Scientist: The target is a ribosomal protein N-acetylase from Bacillota, with this sequence: MDGIKNMKIETSRLIIRPYMEDDLIDCFRLMQDKELFKYLDMDVMSFEEYKGLFNWLIDSYNKGFDEDFKYSFNITLKESGAHIGWCGVGVSNCLPHYKEIYYLIGRDHWGKGYAKEATVALLEYSFNTIGLNEIAALCKLENIASKKVIENMGLKYRYMVEGLPEELDFYNGEPFFSLTKDEYIKHSI

The starting binder is a nanobody, with this sequence: EVQLVESGGGLVQPGGSLRLSCAASGYISSDYPMGWYRQAPGKGREFVAAITWEGNTSYADSVKGRFTISRDNSKNTVYLQMNSLRAEDTAVYYCAAYNPAPVVKRYWGQGTQVTVSS

Folding the sequences together gives this model.
């Protein structure tokens, strides 16, 4: 199975897969909860604006693993088929030499270990199938929940981001975490 | 540095047409979605249209059937063909590029004035 379009990651409780056209309404509804954006540089979108982003998310799967990709995937519960969030991996918005792993889980699904379950599975896929050599993550310093998810994936603190230009100032002051493939393999043994 | 340069605005009679262009340069990847917003006097900035690298489009309801967005990926340029213009289309039109996932951030051009009047 080559390329990302046919990707499917199954965990004990979750299915992680590319977005499909039929996901639009459920994905739009999730993104209407502005409390999810407390630590993110984004706002609630109208339906037509979100549809533009959604079209891009689907088009992004045409990028190969050796290109500057930014993939995002639907997370659903196996039991009910409910859309509970998204996760992804791709070129960092502020540090373009790195691929960043990221996620968002709907508020009704917090406190159940879903973020860890999804991101650990995606991390394994990113190293072993996509073939990345290093994976990064950033979060707001005060975002304790995200910091715990990052640490549970095994990513290691490296430094505090600073010196970014004004258009990227949102990211200044965020701790930078990463994990190399060698470090990942060492932990797996 | 991201730069978005709009052109093609002007004065036009009701029912007339205009074509806006926006050329992107800097670190904007040619595969980022691009689009148009507009701001009429005394109002907030509103979404008009967007287009992906693959040509998939999205339009605000107020412009569907009258406006057509397109792009030339080799020139990293997006176009807005505006037909059947009405007085309520009078606004400054802003080109936008989106830096999607994990965070959607919009980058803006300087704007180009479109005025529809007798």
């Amino acid at each position: 199975m080559d390329g990302i379009k046919n990707m499917k990651i199954e965990t004990s409780r979750l299915i992680i897969r590319p977005y499909m056209e039929d996901d639009l309404i459920d994905c739009f509804r999730l993104m209407q909860d502005k409390e999810l954006f407390k630590y993110l540089d984004m706002d609630v979108m109208s339906f037509e604006e979100y549809k533009g982003l959604f079209n891009w998310l689907i088009d992004s799967y045409n990028k190969g693993f050796d290109e500057d990709f930014k993939y995002s995937f639907n997370i659903t519960l196996k039991e009910s088929g409910a859309h509970i969030g998204w996760c992804g991996v791709g070129v960092s918005n502020c540090l373009p030499h790195y691929k960043e792993i990221y996620y968002l889980i709907g508020r009704d699904h917090w406190g159940k270990g879903y973020a860890k379950e999804a991101t650990v599975a995606l991390l394994e896929y990113s190293f072993n199938t996509i073939g990345l050599n290093e994976i990064a993550a950033l979060c707001k310093l005060e975002n304790i929940a995200s910091k715990k998810v990052i640490e549970n994936m095994g990513l290691k603190y490296r430094y505090m981001v600073e010196g970014l230009p004004e258009e990227l100032d949102f990211y200044n002051g965020e701790p930078f975490f990463s994990l190399t493939k060698d470090e990942y393999i060492k932990h797996s043994i | 540095e991201v730069q978005l340069v709009e052109s093609g605005g002007g004065l036009v009679q009701p029912g007339g047409s205009l074509r806006l262009s926006c050329a992107a340069s800097g670190y904007i990847s040619s595969d980022y979605p691009m689009g148009w917003y507009r701001q009429a006097p005394g109002k907030g900035r509103e979404f008009v249209a967007a287009i992906t690298w693959e040509g998939n489009t999205s339009y605000a309801d107020s412009v569907k059937g009258r406006f057509t967005i397109s792009r030339d990926n080799s020139k990293n340029t997006v176009y807005l063909q505006m037909n059947s213009l009405r007085a309520e289309d009078t606004a400054v039109y802003y080109c936008a590029a989106y830096n999607p996932a994990p965070v959607v951030k919009r980058y803006w051009g300087q704007g180009t004035q479109v005025t529809v009047s007798s």

Where do they meet?

Colleague: Mainly along a target helix that includes Glu48, Glu49, Asn55, Trp56 and Asp59. The binder's CDR1 lies against Trp56, CDR2 runs alongside Asn55 and Asp59, and the framework covers the glutamates. CDR3 touches the helix too, and reaches beyond it to target Asp41, Lys70 and Tyr102. Numbering is sequential along each chain, with no antibody scheme. All the structures here, and every gain or loss in binding, are computational estimates, not measurements.

Scientist: Take Tyr32Pro/Pro100Arg. Binder Tyr32, in CDR1, only grazes target Trp56 and Lys70, while Pro100, in CDR3, rests against target Leu53 and Trp56. What happens?

Colleague: Predicted binding is weaker than for the starting design. The mutant has no reliable placement on the target, so its contacts are unknown. A long, charged arginine may suit that hydrophobic patch poorly, or the new proline may distort CDR1, but the two effects cannot be separated.

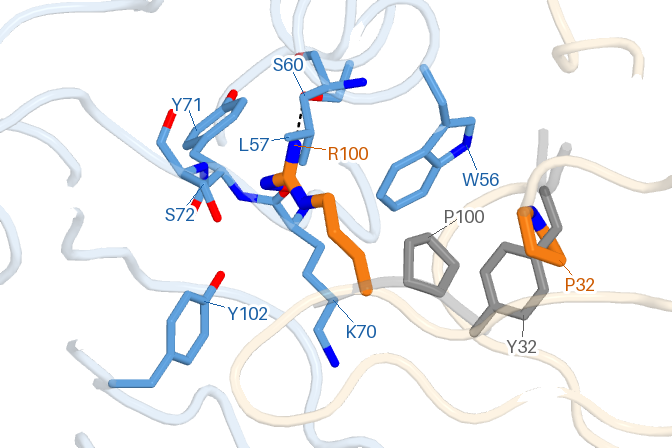
Tyr32Pro/Pro100Arg near target Trp56, Lys70 and Tyr102, with old side chains gray, new ones orange and target residues blue. Only one of the repeated predictions is pictured each time, with dashes for its possible hydrogen bonds; the text follows the consensus of the predictions, so the two can differ.

Scientist: What about Pro102Lys/Arg106Phe, both in CDR3? Binder Pro102 sits against target Tyr102, and Arg106 forms a salt bridge with target Glu49.

Colleague: Predicted affinity falls, and the bound arrangement is uncertain. Phenylalanine cannot form the salt bridge, and lysine puts a flexible, charged chain where a rigid ring meets an aromatic one. Either edit could be responsible.

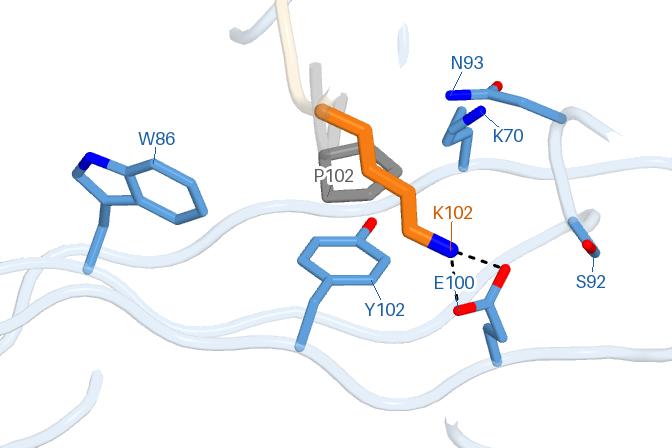
Pro102Lys with target Lys70, Trp86, Asn93 and Tyr102.

Scientist: In CDR1, binder Pro33 leans on target Trp56. How does Pro33Arg fare?

Colleague: It is a poorer predicted binder than the starting design, with no dependable model of the complex. Arginine is probably too long and too polar for a position so close to the helix and its tryptophan ring.

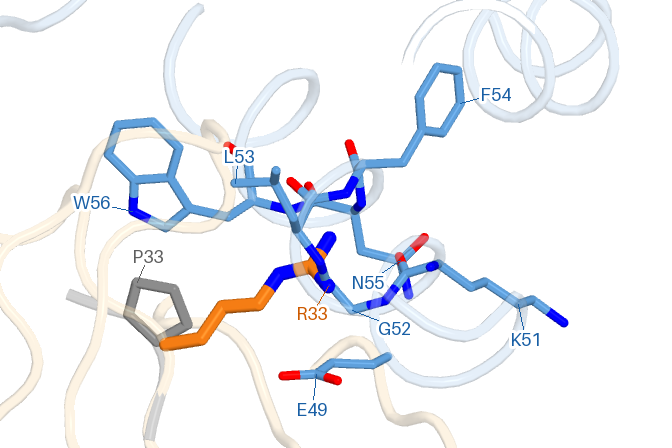
Pro33Arg laid onto the earlier design's pose, beside target Gly52, Leu53 and Trp56.

Scientist: And Tyr107Arg? That CDR3 tyrosine only brushes target Leu168.

Colleague: This mutant is predicted to bind more weakly, and its position on the target is unclear. So slight an original contact does not explain the loss, though the tyrosine might help support the binder's own loop.

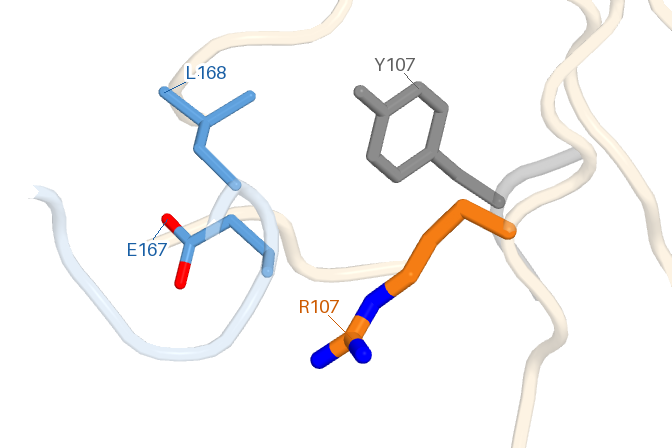
Tyr107Arg next to target Glu167 and Leu168.

Scientist: Back at the binder proline that meets target Trp56 from CDR1, what does Pro33Asp do?

Colleague: Predicted affinity is lower, again without a trustworthy structure. Since both a positive and a negative side chain lose here, the likely problem is charge itself. Removing water from a charged group is costly, and a largely nonpolar surface offers little in return.

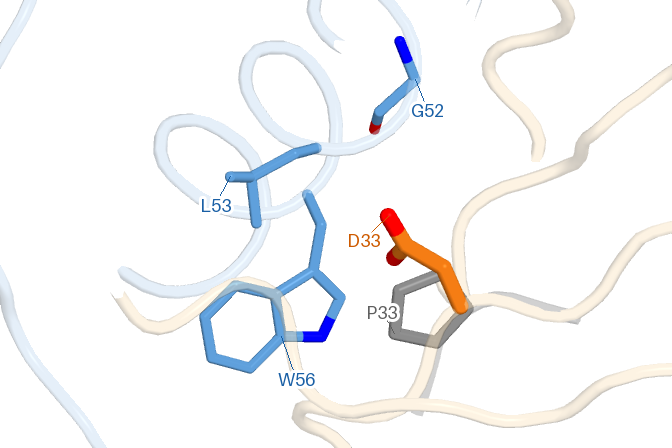
Pro33Asp laid onto the earlier design's pose, with target Gly52, Leu53 and Trp56.

Scientist: Pro102Gln changes only the CDR3 proline that lies against target Tyr102. What is the result?

Colleague: Predicted binding is weaker, and the glutamine's contacts cannot be assigned. This time the loss belongs to position 102 alone. Proline probably offers both a nonpolar face for the aromatic ring and a backbone restraint that shapes the loop.

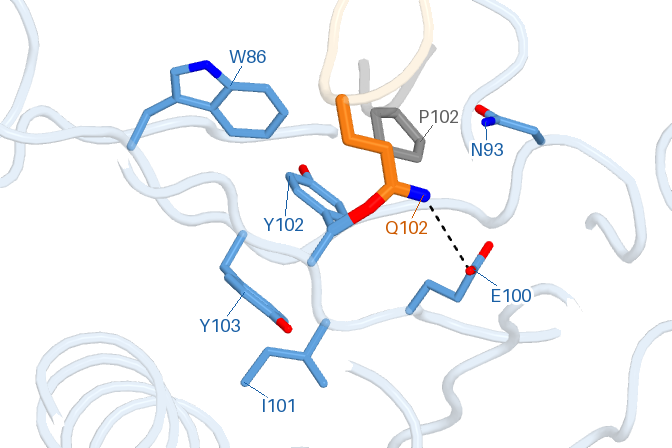
Pro102Gln among target Trp86, Asn93 and Tyr102.

Scientist: In CDR2, binder Glu54 lies against target Asp59 and hydrogen-bonds to target Asn62. What comes of Glu54Asp?

Colleague: Predicted affinity falls, and no clear binding mode emerges. Aspartate keeps the negative charge near target Asp59 but is one carbon shorter, so it may retain the repulsion while losing the reach to Asn62.

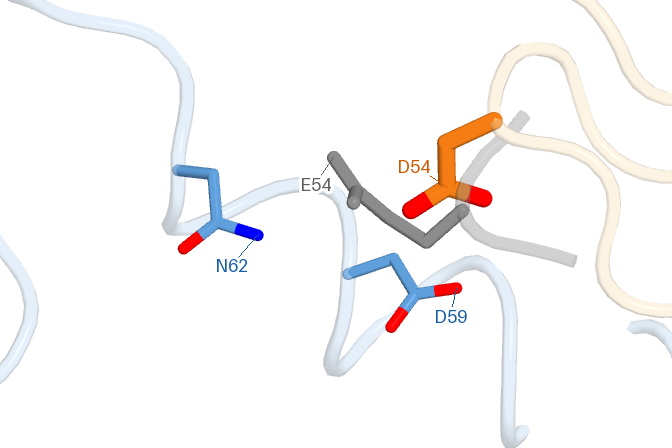
Glu54Asp beside target Asp59 and Asn62.

Scientist: How about Arg106Ser, at the CDR3 arginine that pairs with target Glu49?

Colleague: It is a poorer predicted binder, so the starting design is still the running best. The modelled complex is unreliable, but serine has neither the charge nor the length for that salt bridge. Together with the earlier mutant containing Arg106Phe, this suggests that the charge pair matters.

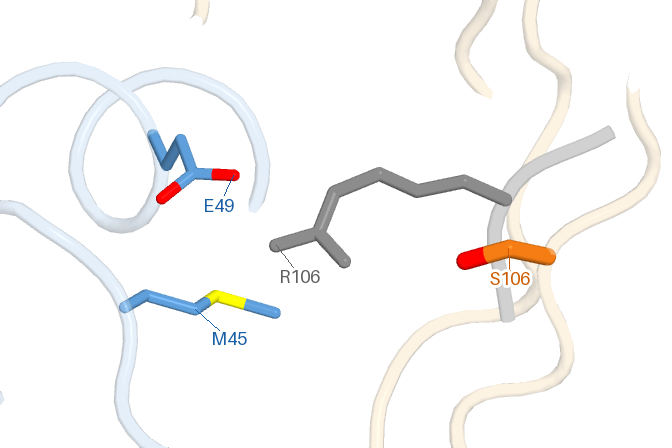
Arg106Ser with target Met45 and Glu49.

Scientist: Binder Asn56, in CDR2, touches target Asn55 and hydrogen-bonds to target Asp59. What does Asn56Ser do?

Colleague: Predicted binding is stronger, and this mutant becomes the running best. Serine keeps both interactions. Nearby, the backbone of binder Thr57 gains a hydrogen bond to target Asn55, and binder Glu54 settles against target Asn62. The smaller side chain plausibly lets CDR2 sit closer to the helix while its hydroxyl still satisfies the aspartate.

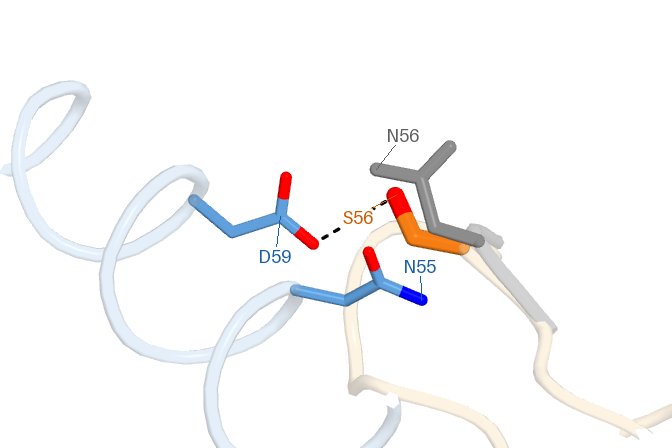
Asn56Ser alongside target Asn55 and Asp59.

Scientist: With Ser56 carried forward, consider Glu54Asn. The binder's glutamate contacts target Asp59, close to its like charge, and hydrogen-bonds to target Asn62.

Colleague: Predicted affinity is lower than for the running best, and the mutant cannot be placed with confidence. Removing the charge is evidently not enough. Asparagine is short, like aspartate, so both may give up contact that the longer glutamate provides.

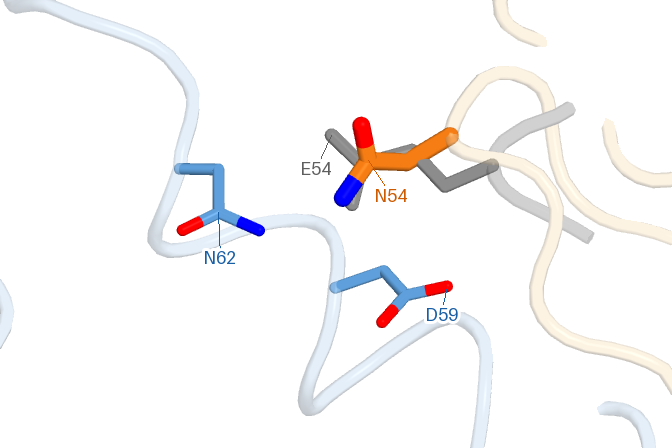
Glu54Asn near target Asp59 and Asn62.

Scientist: Binder Ser58, in CDR2, hydrogen-bonds to the backbone and side chain of target Glu48. What happens with Ser58Arg?

Colleague: It is predicted to bind far more weakly, and there is no credible bound structure. An arginine near a glutamate can look attractive, but a serine that reaches the target's backbone probably occupies a tight space. Arginine would remove the hydroxyl and could crowd the helix.

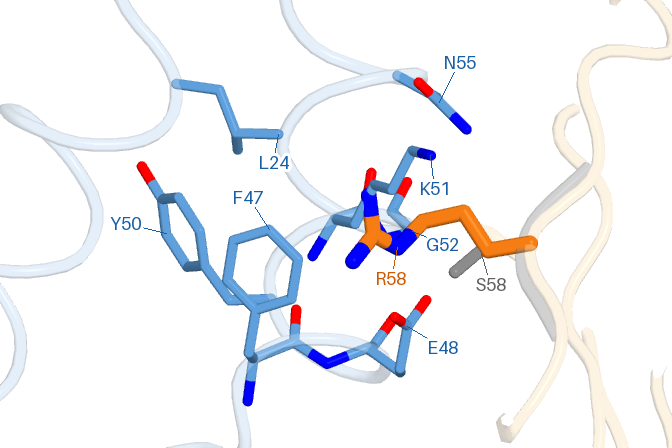
Ser58Arg laid onto the earlier design's pose, near target Glu48, Lys51 and Asn55.

Scientist: In the running best, Pro100 of CDR3 rests on target Trp56. How does Pro100Ser compare?

Colleague: Predicted affinity falls sharply, leaving the new contacts undefined. Serine is small, polar and more flexible, so it likely sacrifices both hydrophobic contact with the tryptophan and the loop shape that proline imposes.

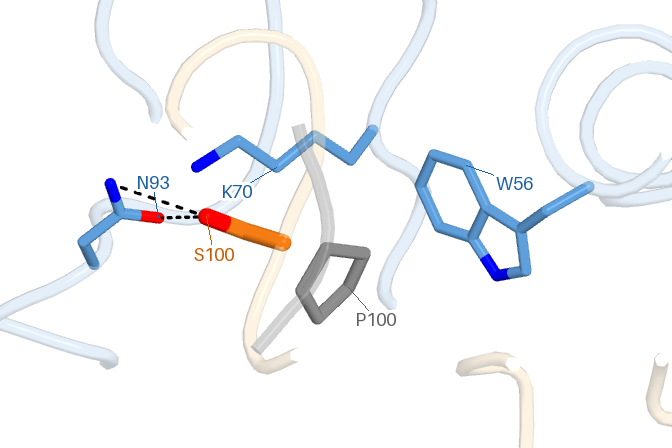
Pro100Ser with target Trp56, Lys70 and Asn93.

Scientist: What about Glu54Met? It replaces the same CDR2 glutamate, the one beside target Asp59 that hydrogen-bonds to target Asn62.

Colleague: Predicted affinity is much higher, and the running best now carries Glu54Met/Asn56Ser. Methionine lies against target Asp59 and Asn62, without the hydrogen bond or the opposition of like charges. The likely advantage is length combined with neutrality: aspartate offers neither, asparagine only neutrality, and glutamate only length.

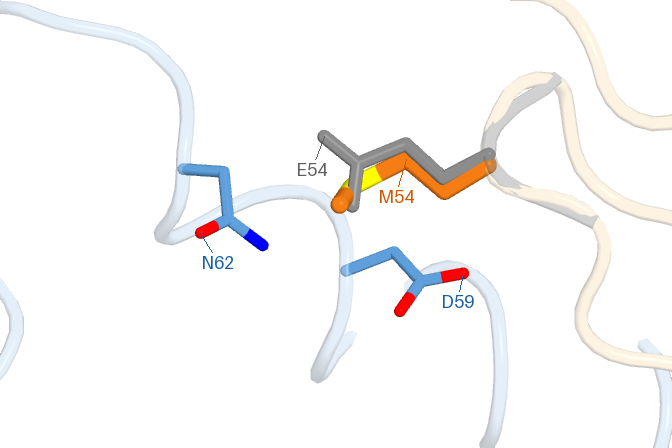
Glu54Met next to target Asp59 and Asn62.

Scientist: In that design, binder Pro100 contacts target Trp56, and its backbone hydrogen-bonds to target Lys70. What does Pro100Met give?

Colleague: A poorer predicted binder than the running best. Methionine keeps both interactions and also reaches target Leu53, so the contacts do not account for the loss. With arginine and serine also appearing here in weaker predicted binders, a reasonable inference is that CDR3 depends on proline's rigidity.

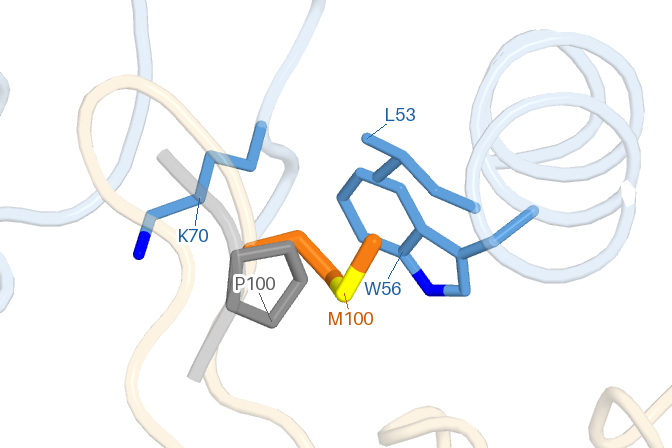
Pro100Met among target Leu53, Trp56 and Lys70.

Scientist: Consider Tyr32Trp/Ser56Tyr. Binder Tyr32 has only marginal contact with target Trp56 and Lys70, while binder Ser56 meets target Asn55 and hydrogen-bonds to target Asp59.

Colleague: Predicted binding is much weaker, and how the mutant would sit is unresolved. A bulky tyrosine could undo the close fit that serine seems to allow in CDR2. The tryptophan may also disturb CDR1, so neither edit can take the blame alone.

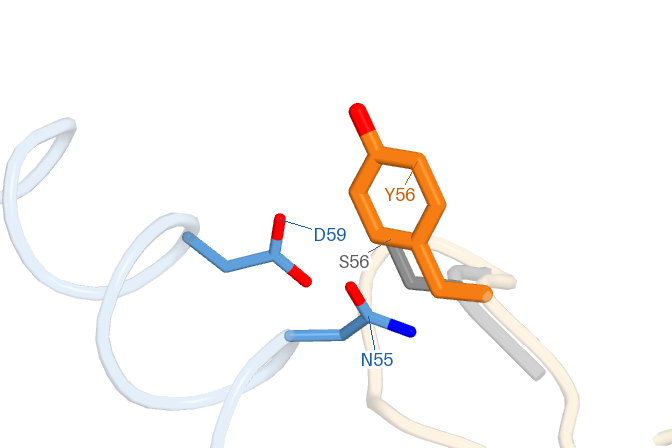
Ser56Tyr beside target Asn55 and Asp59.

Scientist: And Pro33Leu/Ala50Ser? Binder Pro33, in CDR1, lies on target Trp56, and Ala50, in CDR2, just skims target Gly52.

Colleague: This mutant is predicted to bind more tightly and becomes the running best. Leu33 contacts target Gly52 as well as Trp56, while Ser50 still scarcely reaches Gly52. Elsewhere, binder Pro100 regains contact with target Leu53, and binder Val103 loses contact with target Leu40. Leucine may fill the space over the glycine without the charge that arginine or aspartate brings, although its contribution cannot be separated from the serine's.

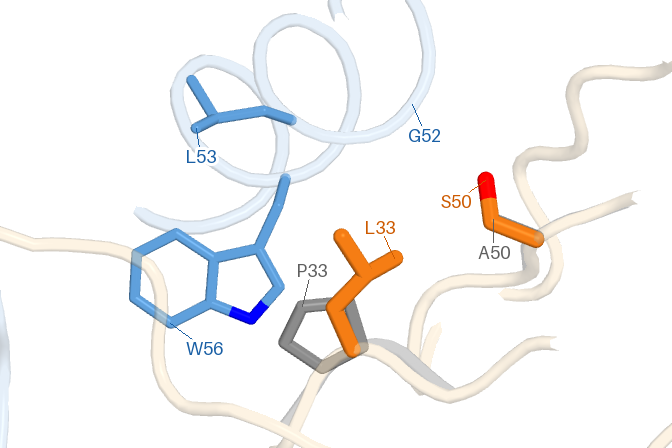
Pro33Leu/Ala50Ser with target Gly52, Leu53 and Trp56.

Scientist: Which design is best overall?

Colleague: The one carrying Pro33Leu/Ala50Ser/Glu54Met/Asn56Ser. Its predicted affinity is far higher than the starting design's, and its interface is modelled with confidence. Its sequence is: EVQLVESGGGLVQPGGSLRLSCAASGYISSDYLMGWYRQAPGKGREFVASITWMGSTSYADSVKGRFTISRDNSKNTVYLQMNSLRAEDTAVYYCAAYNPAPVVKRYWGQGTQVTVSS

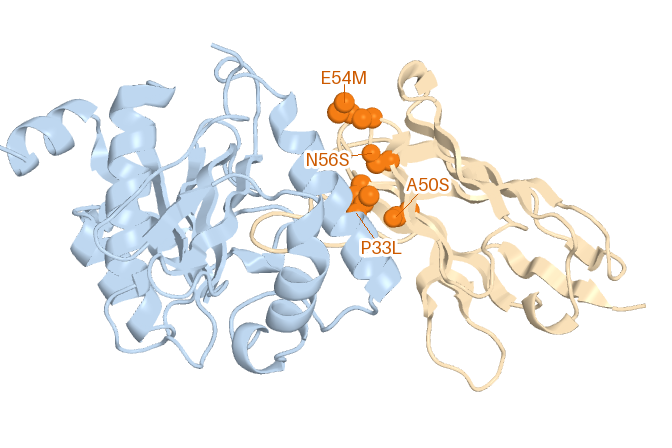
The whole final complex, with the target pale blue, the binder pale orange and the side chains that differ from the start as orange spheres.

Scientist: So what does this target want from a binder?

Colleague: The predictions favor nonpolar cover for target Gly52, Leu53 and Trp56, supplied by binder Pro100 and by Leu33, the latter assessed only together with Ser50. Along CDR2, they favor small hydroxyl side chains at 56 and 58, hydrogen-bonding to target Asp59 and Glu48, and a long, uncharged methionine at 54. In CDR3, they favor keeping Pro102 against target Trp86 and Tyr102, Arg106 paired with target Glu49, and Tyr107, whose role is less clear.

They disfavor charge at binder position 33, short polar residues at 54, bulk at 58 and possibly 56, and replacement of either CDR3 proline. Although the site has many acidic residues, every mutant that introduces arginine or lysine is a poorer predicted binder, which suggests that local fit counts for more than added positive charge.